The target was a DUF4488 domain-containing protein from Cytophagales, and the sequence used may represent a single domain of it.

Target sequence: MKKTLFIICISLLSTAISYGQGQNDFSGSWMYSVTDTPYGNFYGTIILNKSGETYNGKVVNKAGKQYTLDVLRVKGNRLVFSSNVEETNSIFNCSFKGDSVLATIEVKGDKFLYKLKGKKVSGK

Starting design, a 65-residue minibinder: SLSEEELREALKEKLKDRMKALKRAIRFIKRKLEEGTAEDPEELRERLEKNKRMLKEAIEAYRNV

A model of the two together, with the target as the first chain:
């Protein structure tokens, strides 16, 4: 009886561990580049910290200036946030895959979408 | 199907949107350079000149639609 119950508990723990391994945990530091825009080239780091069902964090540009970000939506492998990074009111629609992130950037008052590429920083 | 006039008007709208984006970007870069807040001023000066050229080209294209 107790040995059978122990085996069942081990199986449930294994299932829970596998189930809890999330590809949807975007926590960490993500080095980014946004190149070939009419506004210039932009580099820096997006820092995300999981907070319940959402995230908080900041964007840090190459010069070390910090910008707050406001997460608007999280769904699947996608995260949408707003920020005034580089003094530009922007919405970032991010798609995460492994250690990579791709995003489209909508600048307020601009009809065109700009592209961001990012990579997760090792050790965060 | 779309008429020739409808296609011309769509192109004009796209060119107007491009001109607006270039003007906004030029204003942004000028502000950064004037305020001394540019991370890489040489890059922004080069971008500024490219944007001015592209804006001139877009205006000329709009005029010729």
């Amino acid at each position: 009886m107790k040995k059978t119950l122990f085996i069942i508990c081990i199986s449930l723990l294994s299932t829970a561990i596998s189930y809890g391994q999330g590809q949807n945990d975007f926590s960490g530091s993500w080095m980014y580049s946004v190149t070939d825009t009419p506004y210039g080239n932009f580099y820096g780091t997006i820092i995300l910290n999981k907070s319940g069902e959402t995230y908080n964090g900041k964007v840090v540009n190459k010069a070390g200036k910090q910008y707050t970000l406001d997460v608007l939506r999280v769904k699947g492998n996608r995260l949408v946030f707003s920020s005034n990074v580089e003094e530009t009111n922007s919405i970032f629609n991010c798609s995460f895959k492994g250690d990579s992130v791709l995003a489209t950037i909508e600048v307020k008052g601009d009809k065109f979408l700009y592209k961001l590429k990012g990579k997760k920083v090792s050790g965060k | 199907s779309l008429s020739e006039e409808e296609l011309r008007e769509a192109l004009k709208e796209k060119l107007k949107d491009r001109m607006k984006a270039l003007k906004r970007a030029i204003r942004f870069i000028k502000r950064k350079l004037e305020e001394g807040t540019a991370e890489d001023p040489e890059e922004l000066r080069e971008r500024l000149e490219k944007n001015k050229r592209m804006l001139k080209e877009a205006i000329e294209a709009y005029r010729n639609v």

The site consisted mostly of target loops, spanning Thr37 to Asn41, Lys62, Glu86 to Thr88 and Lys108 to Phe112, with Phe42, Tyr43, Val107 and Tyr114 contributed by strands. The binder faced it with two helices and the loop between them. All structures were computer models, and all effects on binding were predicted from those models rather than measured. Each step mutated the best design so far, called the reference, and was compared with it. Mutated positions always belong to the binder.

## Step 1: positions 18 and 29

In the computational screen, Arg18 to Phe together with Ile29 to Met was predicted to weaken binding greatly. Both original residues lay in the first helix at the margin of the interface, with Arg18 grazing target Phe112 and Ile29 grazing target Pro38 and Tyr39. The variant could not be placed reliably on the target. Such light contacts did not explain so large a loss, and neither mutation could be singled out. The starting design remained the reference.

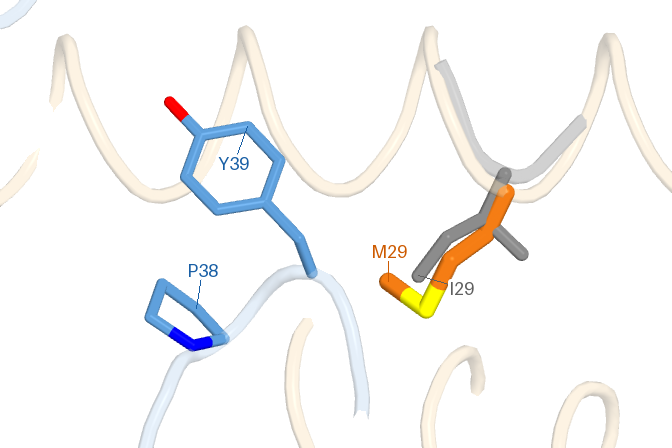
Ile29 to Met near target Pro38 and Tyr39, with the old side chain in gray, the new one in orange and target residues in blue. The close-ups each come from a single predicted structure, whose polar contacts are dashed; the discussion ignores those that don't recur across predictions.

## Step 2: position 47

Arg47 to Gly left the binder's predicted hold on the target far looser. From the second helix, the arginine had hydrogen-bonded to the backbone of target Thr37 and rested against Thr37, Pro38 and Gly40. No dependable binding mode emerged with glycine. Glycine has no side chain to cover this loop and also tends to destabilize helices, so either effect may have contributed. The mutation was dropped.

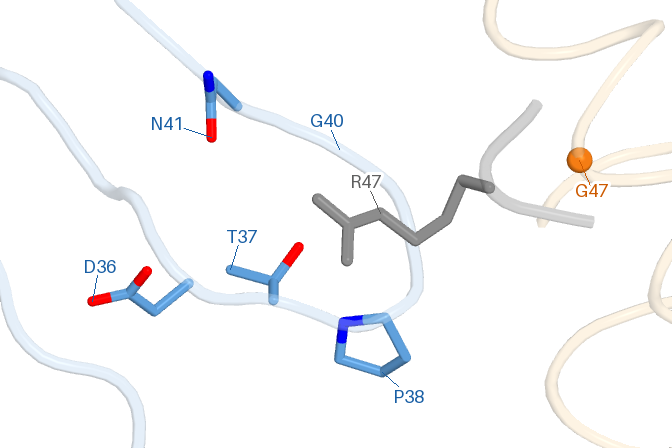
Arg47 to Gly beside the target segment from Asp36 to Asn41.

## Step 3: position 28

For Phe28 to Trp, the predicted binding outlook was negative. The phenylalanine, in the first helix, lay against the aromatic rings of target Tyr39 and Phe42. Tryptophan kept both partners, but binder Glu39, in the connecting loop, lost its contact with target Lys62. The larger ring may have shifted the binder without finding any additional surface to cover. Phe28 was retained.

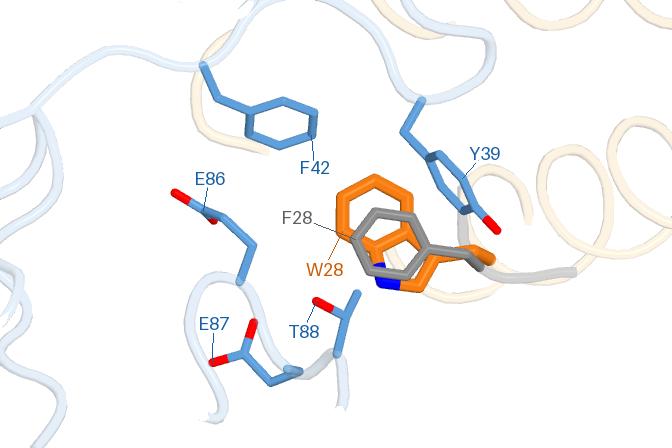
Phe28 to Trp among target Tyr39, Phe42, Glu86, Glu87 and Thr88.

## Step 4: position 28

Phe28 to Met probably brought a large loss in predicted affinity. The phenylalanine's contacts with target Tyr39 and Phe42 gave way to a complex with no well-defined arrangement. Methionine is hydrophobic, but it is flexible and lacks a flat face. Taken with the milder loss for tryptophan, this suggested that the patch suited an aromatic ring of about phenylalanine's size. The reference was unchanged.

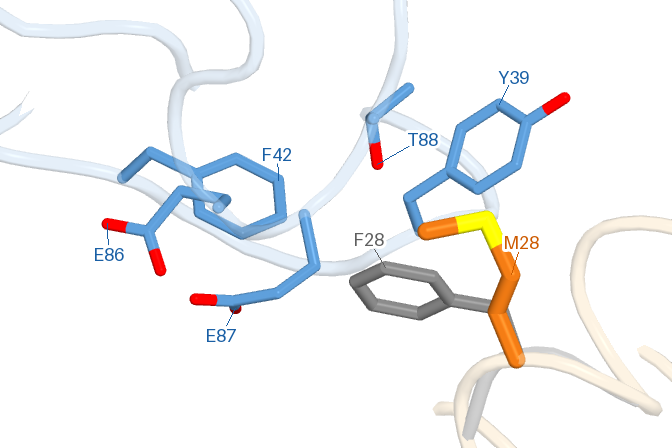
Phe28 to Met, with the variant laid onto the earlier design's pose, near target Tyr39, Phe42 and Glu86 to Thr88.

## Step 5: position 24

The screen predicted that Arg24 to Thr would weaken binding severely. Arg24 extended from the first helix to lie against target Tyr39, an arrangement that suits a long side chain with a positive tip. The threonine variant had no trustworthy placement. Threonine is short, uncharged and branched near the backbone, so it plausibly failed to cover the tyrosine and was less comfortable in the helix. It was not kept.

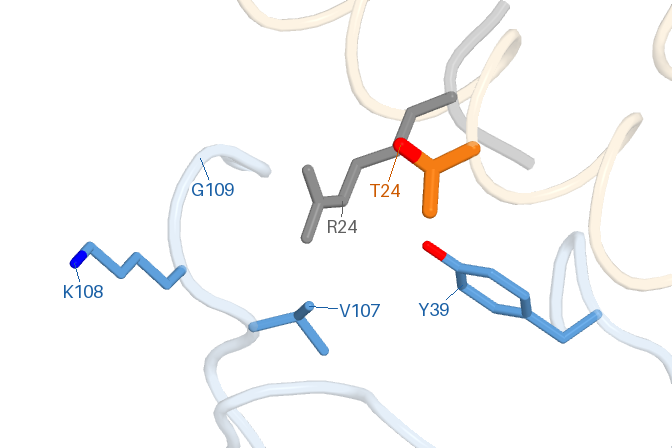
Arg24 to Thr near target Tyr39, Val107, Lys108 and Gly109.

## Step 6: position 25

With Ala25 to Val, the modelled grip on the target was much looser. The alanine's methyl group, on the first helix, sat directly against target Pro38 and Tyr39. With valine, the position of the binder became uncertain. An alanine in contact often marks a place where the two chains approach closely, and the added branches probably had no room. Ala25 stayed.

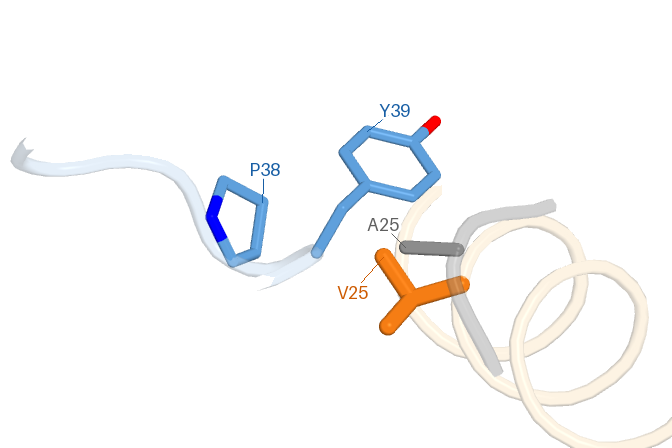
Ala25 to Val against target Pro38 and Tyr39.

## Step 7: position 25

The computed outlook for Ala25 to Met was strongly negative. Again, the close fit against target Pro38 and Tyr39 was replaced by an unresolved binding mode. Methionine is unbranched and well suited to helices, so its similarity in outcome to valine pointed to bulk as the likely shared problem. The reference did not change.

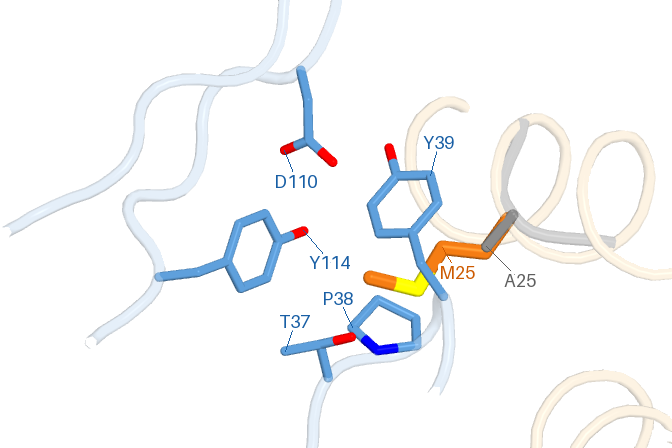
Ala25 to Met, with the variant laid onto the earlier design's pose, near target Thr37 to Tyr39, Asp110 and Tyr114.

## Step 8: positions 25 and 47

Ala25 to Ile combined with Arg47 to Phe was read as a probable large loss in computed affinity. Both original residues had touched target Pro38, one from each helix, and the arginine had also bonded to the Thr37 backbone. The variant gave no credible complex. Crowding at position 25 could have been sufficient, given the valine and methionine results, so phenylalanine at position 47 could not be judged separately. Both mutations were discarded.

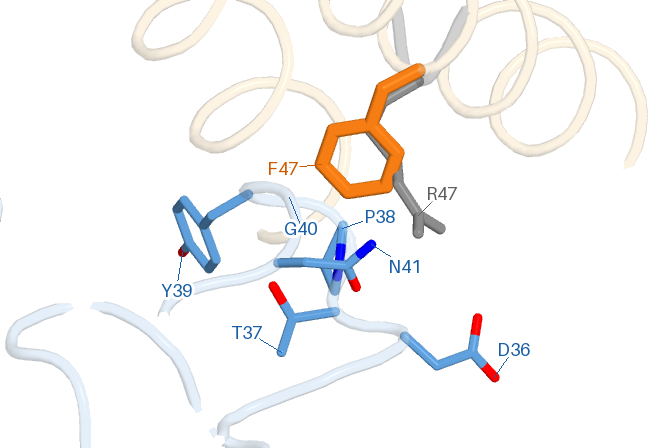
Arg47 to Phe, with the variant laid onto the earlier design's pose, beside target Asp36 to Asn41.

## Step 9: position 21

In the screen, Ala21 to Ser was predicted to strengthen binding. The alanine, in the first helix, had touched target Phe112. Serine preserved that contact and added hydrogen bonds to target Asp110 and Tyr114, while binder Glu39 gained a hydrogen bond to the backbone of target Lys62. The hydroxyl apparently reached nearby polar groups with little added bulk, although the change at the loop may also have helped. This variant became the reference.

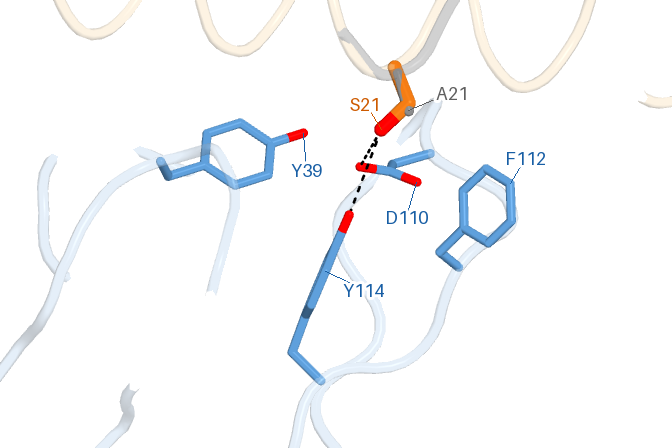
Ala21 to Ser among target Tyr39, Asp110, Phe112 and Tyr114.

## Step 10: positions 17 and 32

Asp17 to Met with Lys32 to Asn left the predicted hold far looser. These residues lay well apart along the first helix, where Asp17 formed a salt bridge with target Lys111 and Lys32 formed salt bridges with target Glu86 and Glu87. Both replacements were neutral, and the variant could not be docked with confidence. Losing complementary charge on both sides of the site was a plausible cause, but the share of each mutation was unknown. Neither was carried forward.

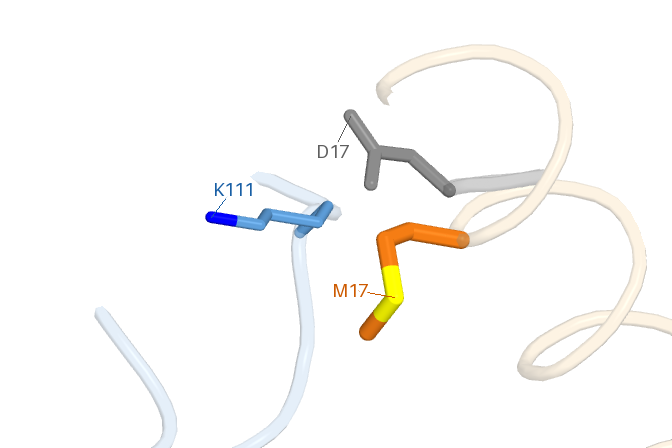
Asp17 to Met beside target Lys111.

## Step 11: position 47

For Arg47 to Gln, the modelled binding outlook was positive. Glutamine kept the contact with target Pro38 but gave up the arginine's hydrogen bond to the Thr37 backbone and its contact with Gly40. Binder Phe28 also ceased to touch target Glu86. These losses did not explain the improvement, but they showed that the Thr37 bond was dispensable. The earlier result with glycine therefore more likely reflected lost cover of Pro38 or a weakened helix. Gln47 joined Ser21 in the reference.

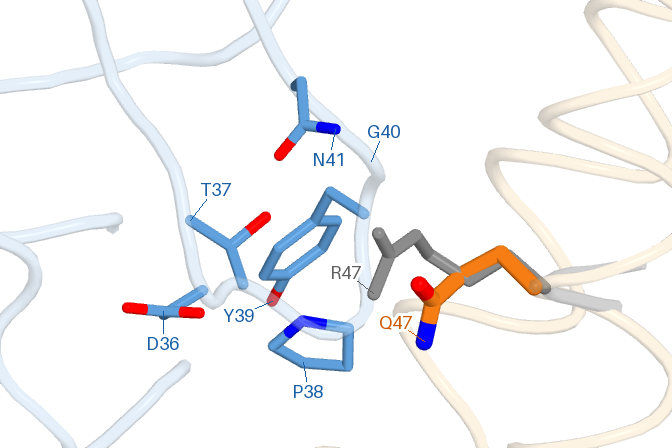
Arg47 to Gln beside the target segment from Asp36 to Asn41.

## Step 12: positions 18 and 25

Arg18 to Asp together with Ala25 to Val probably caused a large drop in predicted affinity. In the reference, Arg18 lay on target Phe112 and Ala25 on target Pro38 and Tyr39. The variant adopted a different pose, in which Asp18 formed a salt bridge with target Lys111 and Val25 touched target Lys111 and Phe112. Valine's departure from the proline agreed with a lack of room there, although the effect of aspartate was not isolated. The new salt bridge accompanied a poorer interface overall, and the pair was rejected.

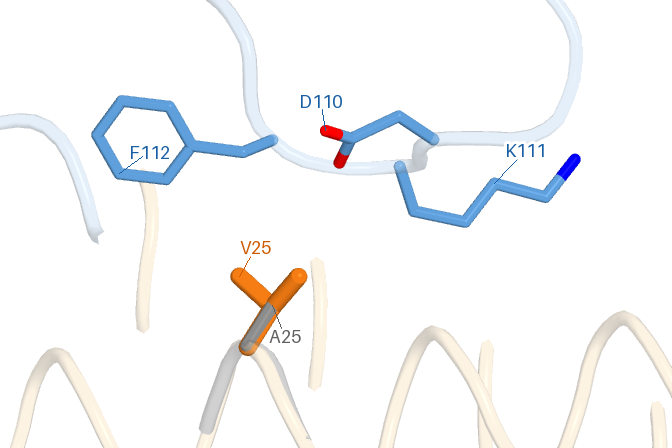
Ala25 to Val, with the old binder laid onto the new pose, near target Asp110, Lys111 and Phe112.

## Step 13: position 51

Asn51 to Trp was predicted by the screen to weaken binding markedly. The asparagine, in the second helix, both touched target Pro38 and hydrogen-bonded to its backbone. No reliable complex was obtained with tryptophan. A proline backbone offers only a carbonyl as a bonding partner, which a compact amide can readily serve. The bulky indole probably could not reproduce that geometry without crowding the loop. Asn51 was retained.

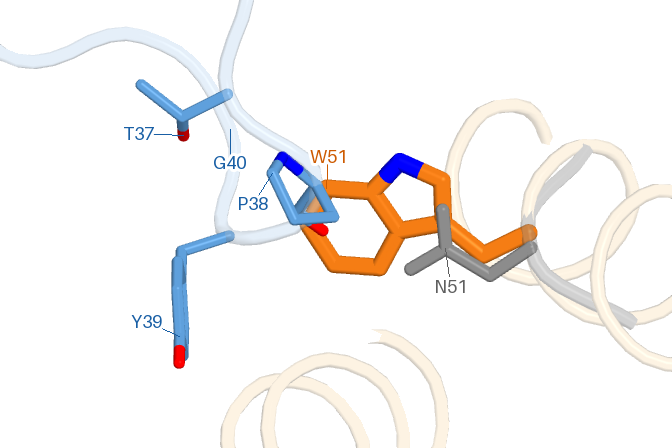
Asn51 to Trp, with the variant laid onto the earlier design's pose, beside target Thr37 to Gly40.

## Step 14: positions 14 and 44

Lys14 to Tyr combined with Leu44 to Ala left the predicted hold tighter. Lys14, in the first helix, had made no consistent target contact, whereas tyrosine lay against target Phe112. In the second helix, Leu44 had only brushed target Tyr39 and Gly40, and alanine made no lasting contact. Binder Phe28 regained its contact with target Glu86, and binder Glu39 lost a hydrogen bond to the backbone of target Ala63. The new aromatic pairing was an appealing explanation, but removing the leucine could also have contributed. Both mutations entered the reference.

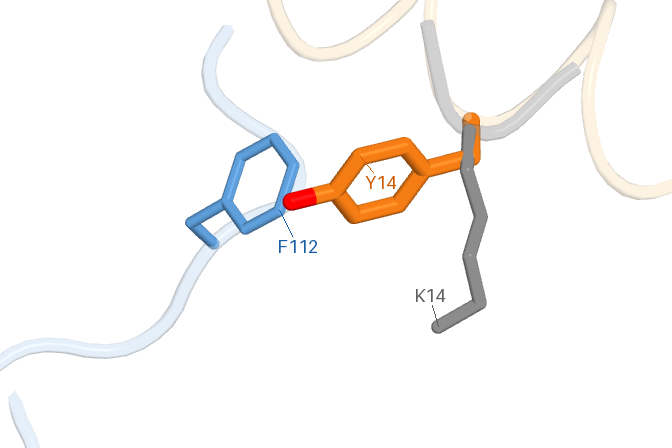
Lys14 to Tyr beside target Phe112.

## Step 15: positions 18 and 21

For Arg18 to Lys with Ser21 to Ala, the computed outlook was about neutral. Both positions kept their contact with target Phe112, but alanine could not make the serine's hydrogen bonds to target Asp110 and Tyr114. Those bonds may have mattered less in this improved background, or lysine may have offset their loss. The paired change could not distinguish these possibilities, and the reference kept Arg18 and Ser21.

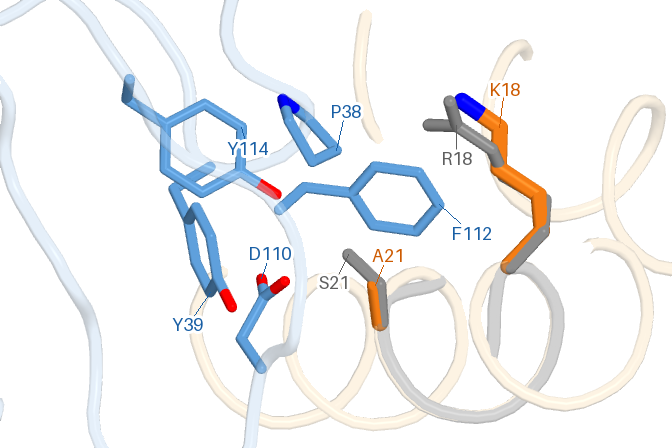
Ser21 to Ala and Arg18 to Lys, shown with target Pro38, Tyr39, Asp110, Phe112 and Tyr114.

## Step 16: position 24

Arg24 to Lys probably made no real difference to predicted affinity. In this reference, the arginine touched target Tyr39 and Gly109 and hydrogen-bonded to the backbone of target Lys108. Lysine preserved the tyrosine contact and the hydrogen bond, while touching target Val107 in place of Gly109. Set against the threonine result, this suggested that a long, positively charged side chain mattered more than arginine itself. Arg24 was kept.

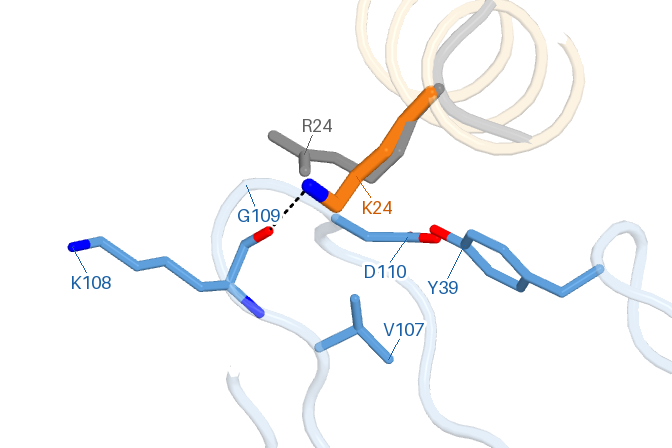
Arg24 to Lys near target Tyr39 and Val107 to Asp110.

## Final design and target preferences

The best design came from step 14 and carried Lys14 to Tyr, Ala21 to Ser, Leu44 to Ala and Arg47 to Gln. It was predicted to bind far better than the starting design, with a confidently modelled interface.

Final sequence: SLSEEELREALKEYLKDRMKSLKRAIRFIKRKLEEGTAEDPEEAREQLEKNKRMLKEAIEAYRNV

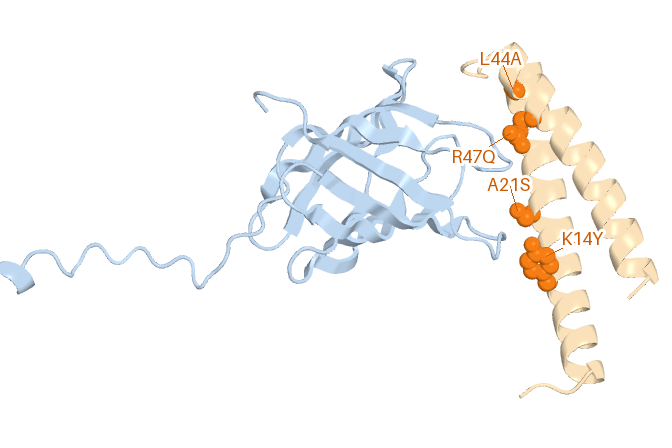
The whole final complex, with the target in pale blue, the binder in pale orange and the side chains that differ from the start as orange spheres.

The predictions favored a close fit around target Pro38 and Tyr39. From the first helix, this called for a long, basic residue at position 24, alanine at 25 and phenylalanine at 28, which also met target Phe42. From the second helix, glutamine at 47 and asparagine at 51 supplied moderately sized polar side chains against the proline.

Target Phe112 offered another packing surface, covered by binder Tyr14, Asp17, Arg18 and Ser21. A small residue suited position 21, with serine helpful when introduced but not indispensable later, and tyrosine at 14 was supported only in combination with alanine at 44. The models also favored keeping binder Asp17 near target Lys111 and binder Lys32 near target Glu86 and Glu87, although these charges were only removed together.

The changes to avoid, according to the predictions, were added bulk at position 25, tryptophan at 51, methionine or tryptophan at 28, and shortening position 24 to threonine or position 47 to glycine.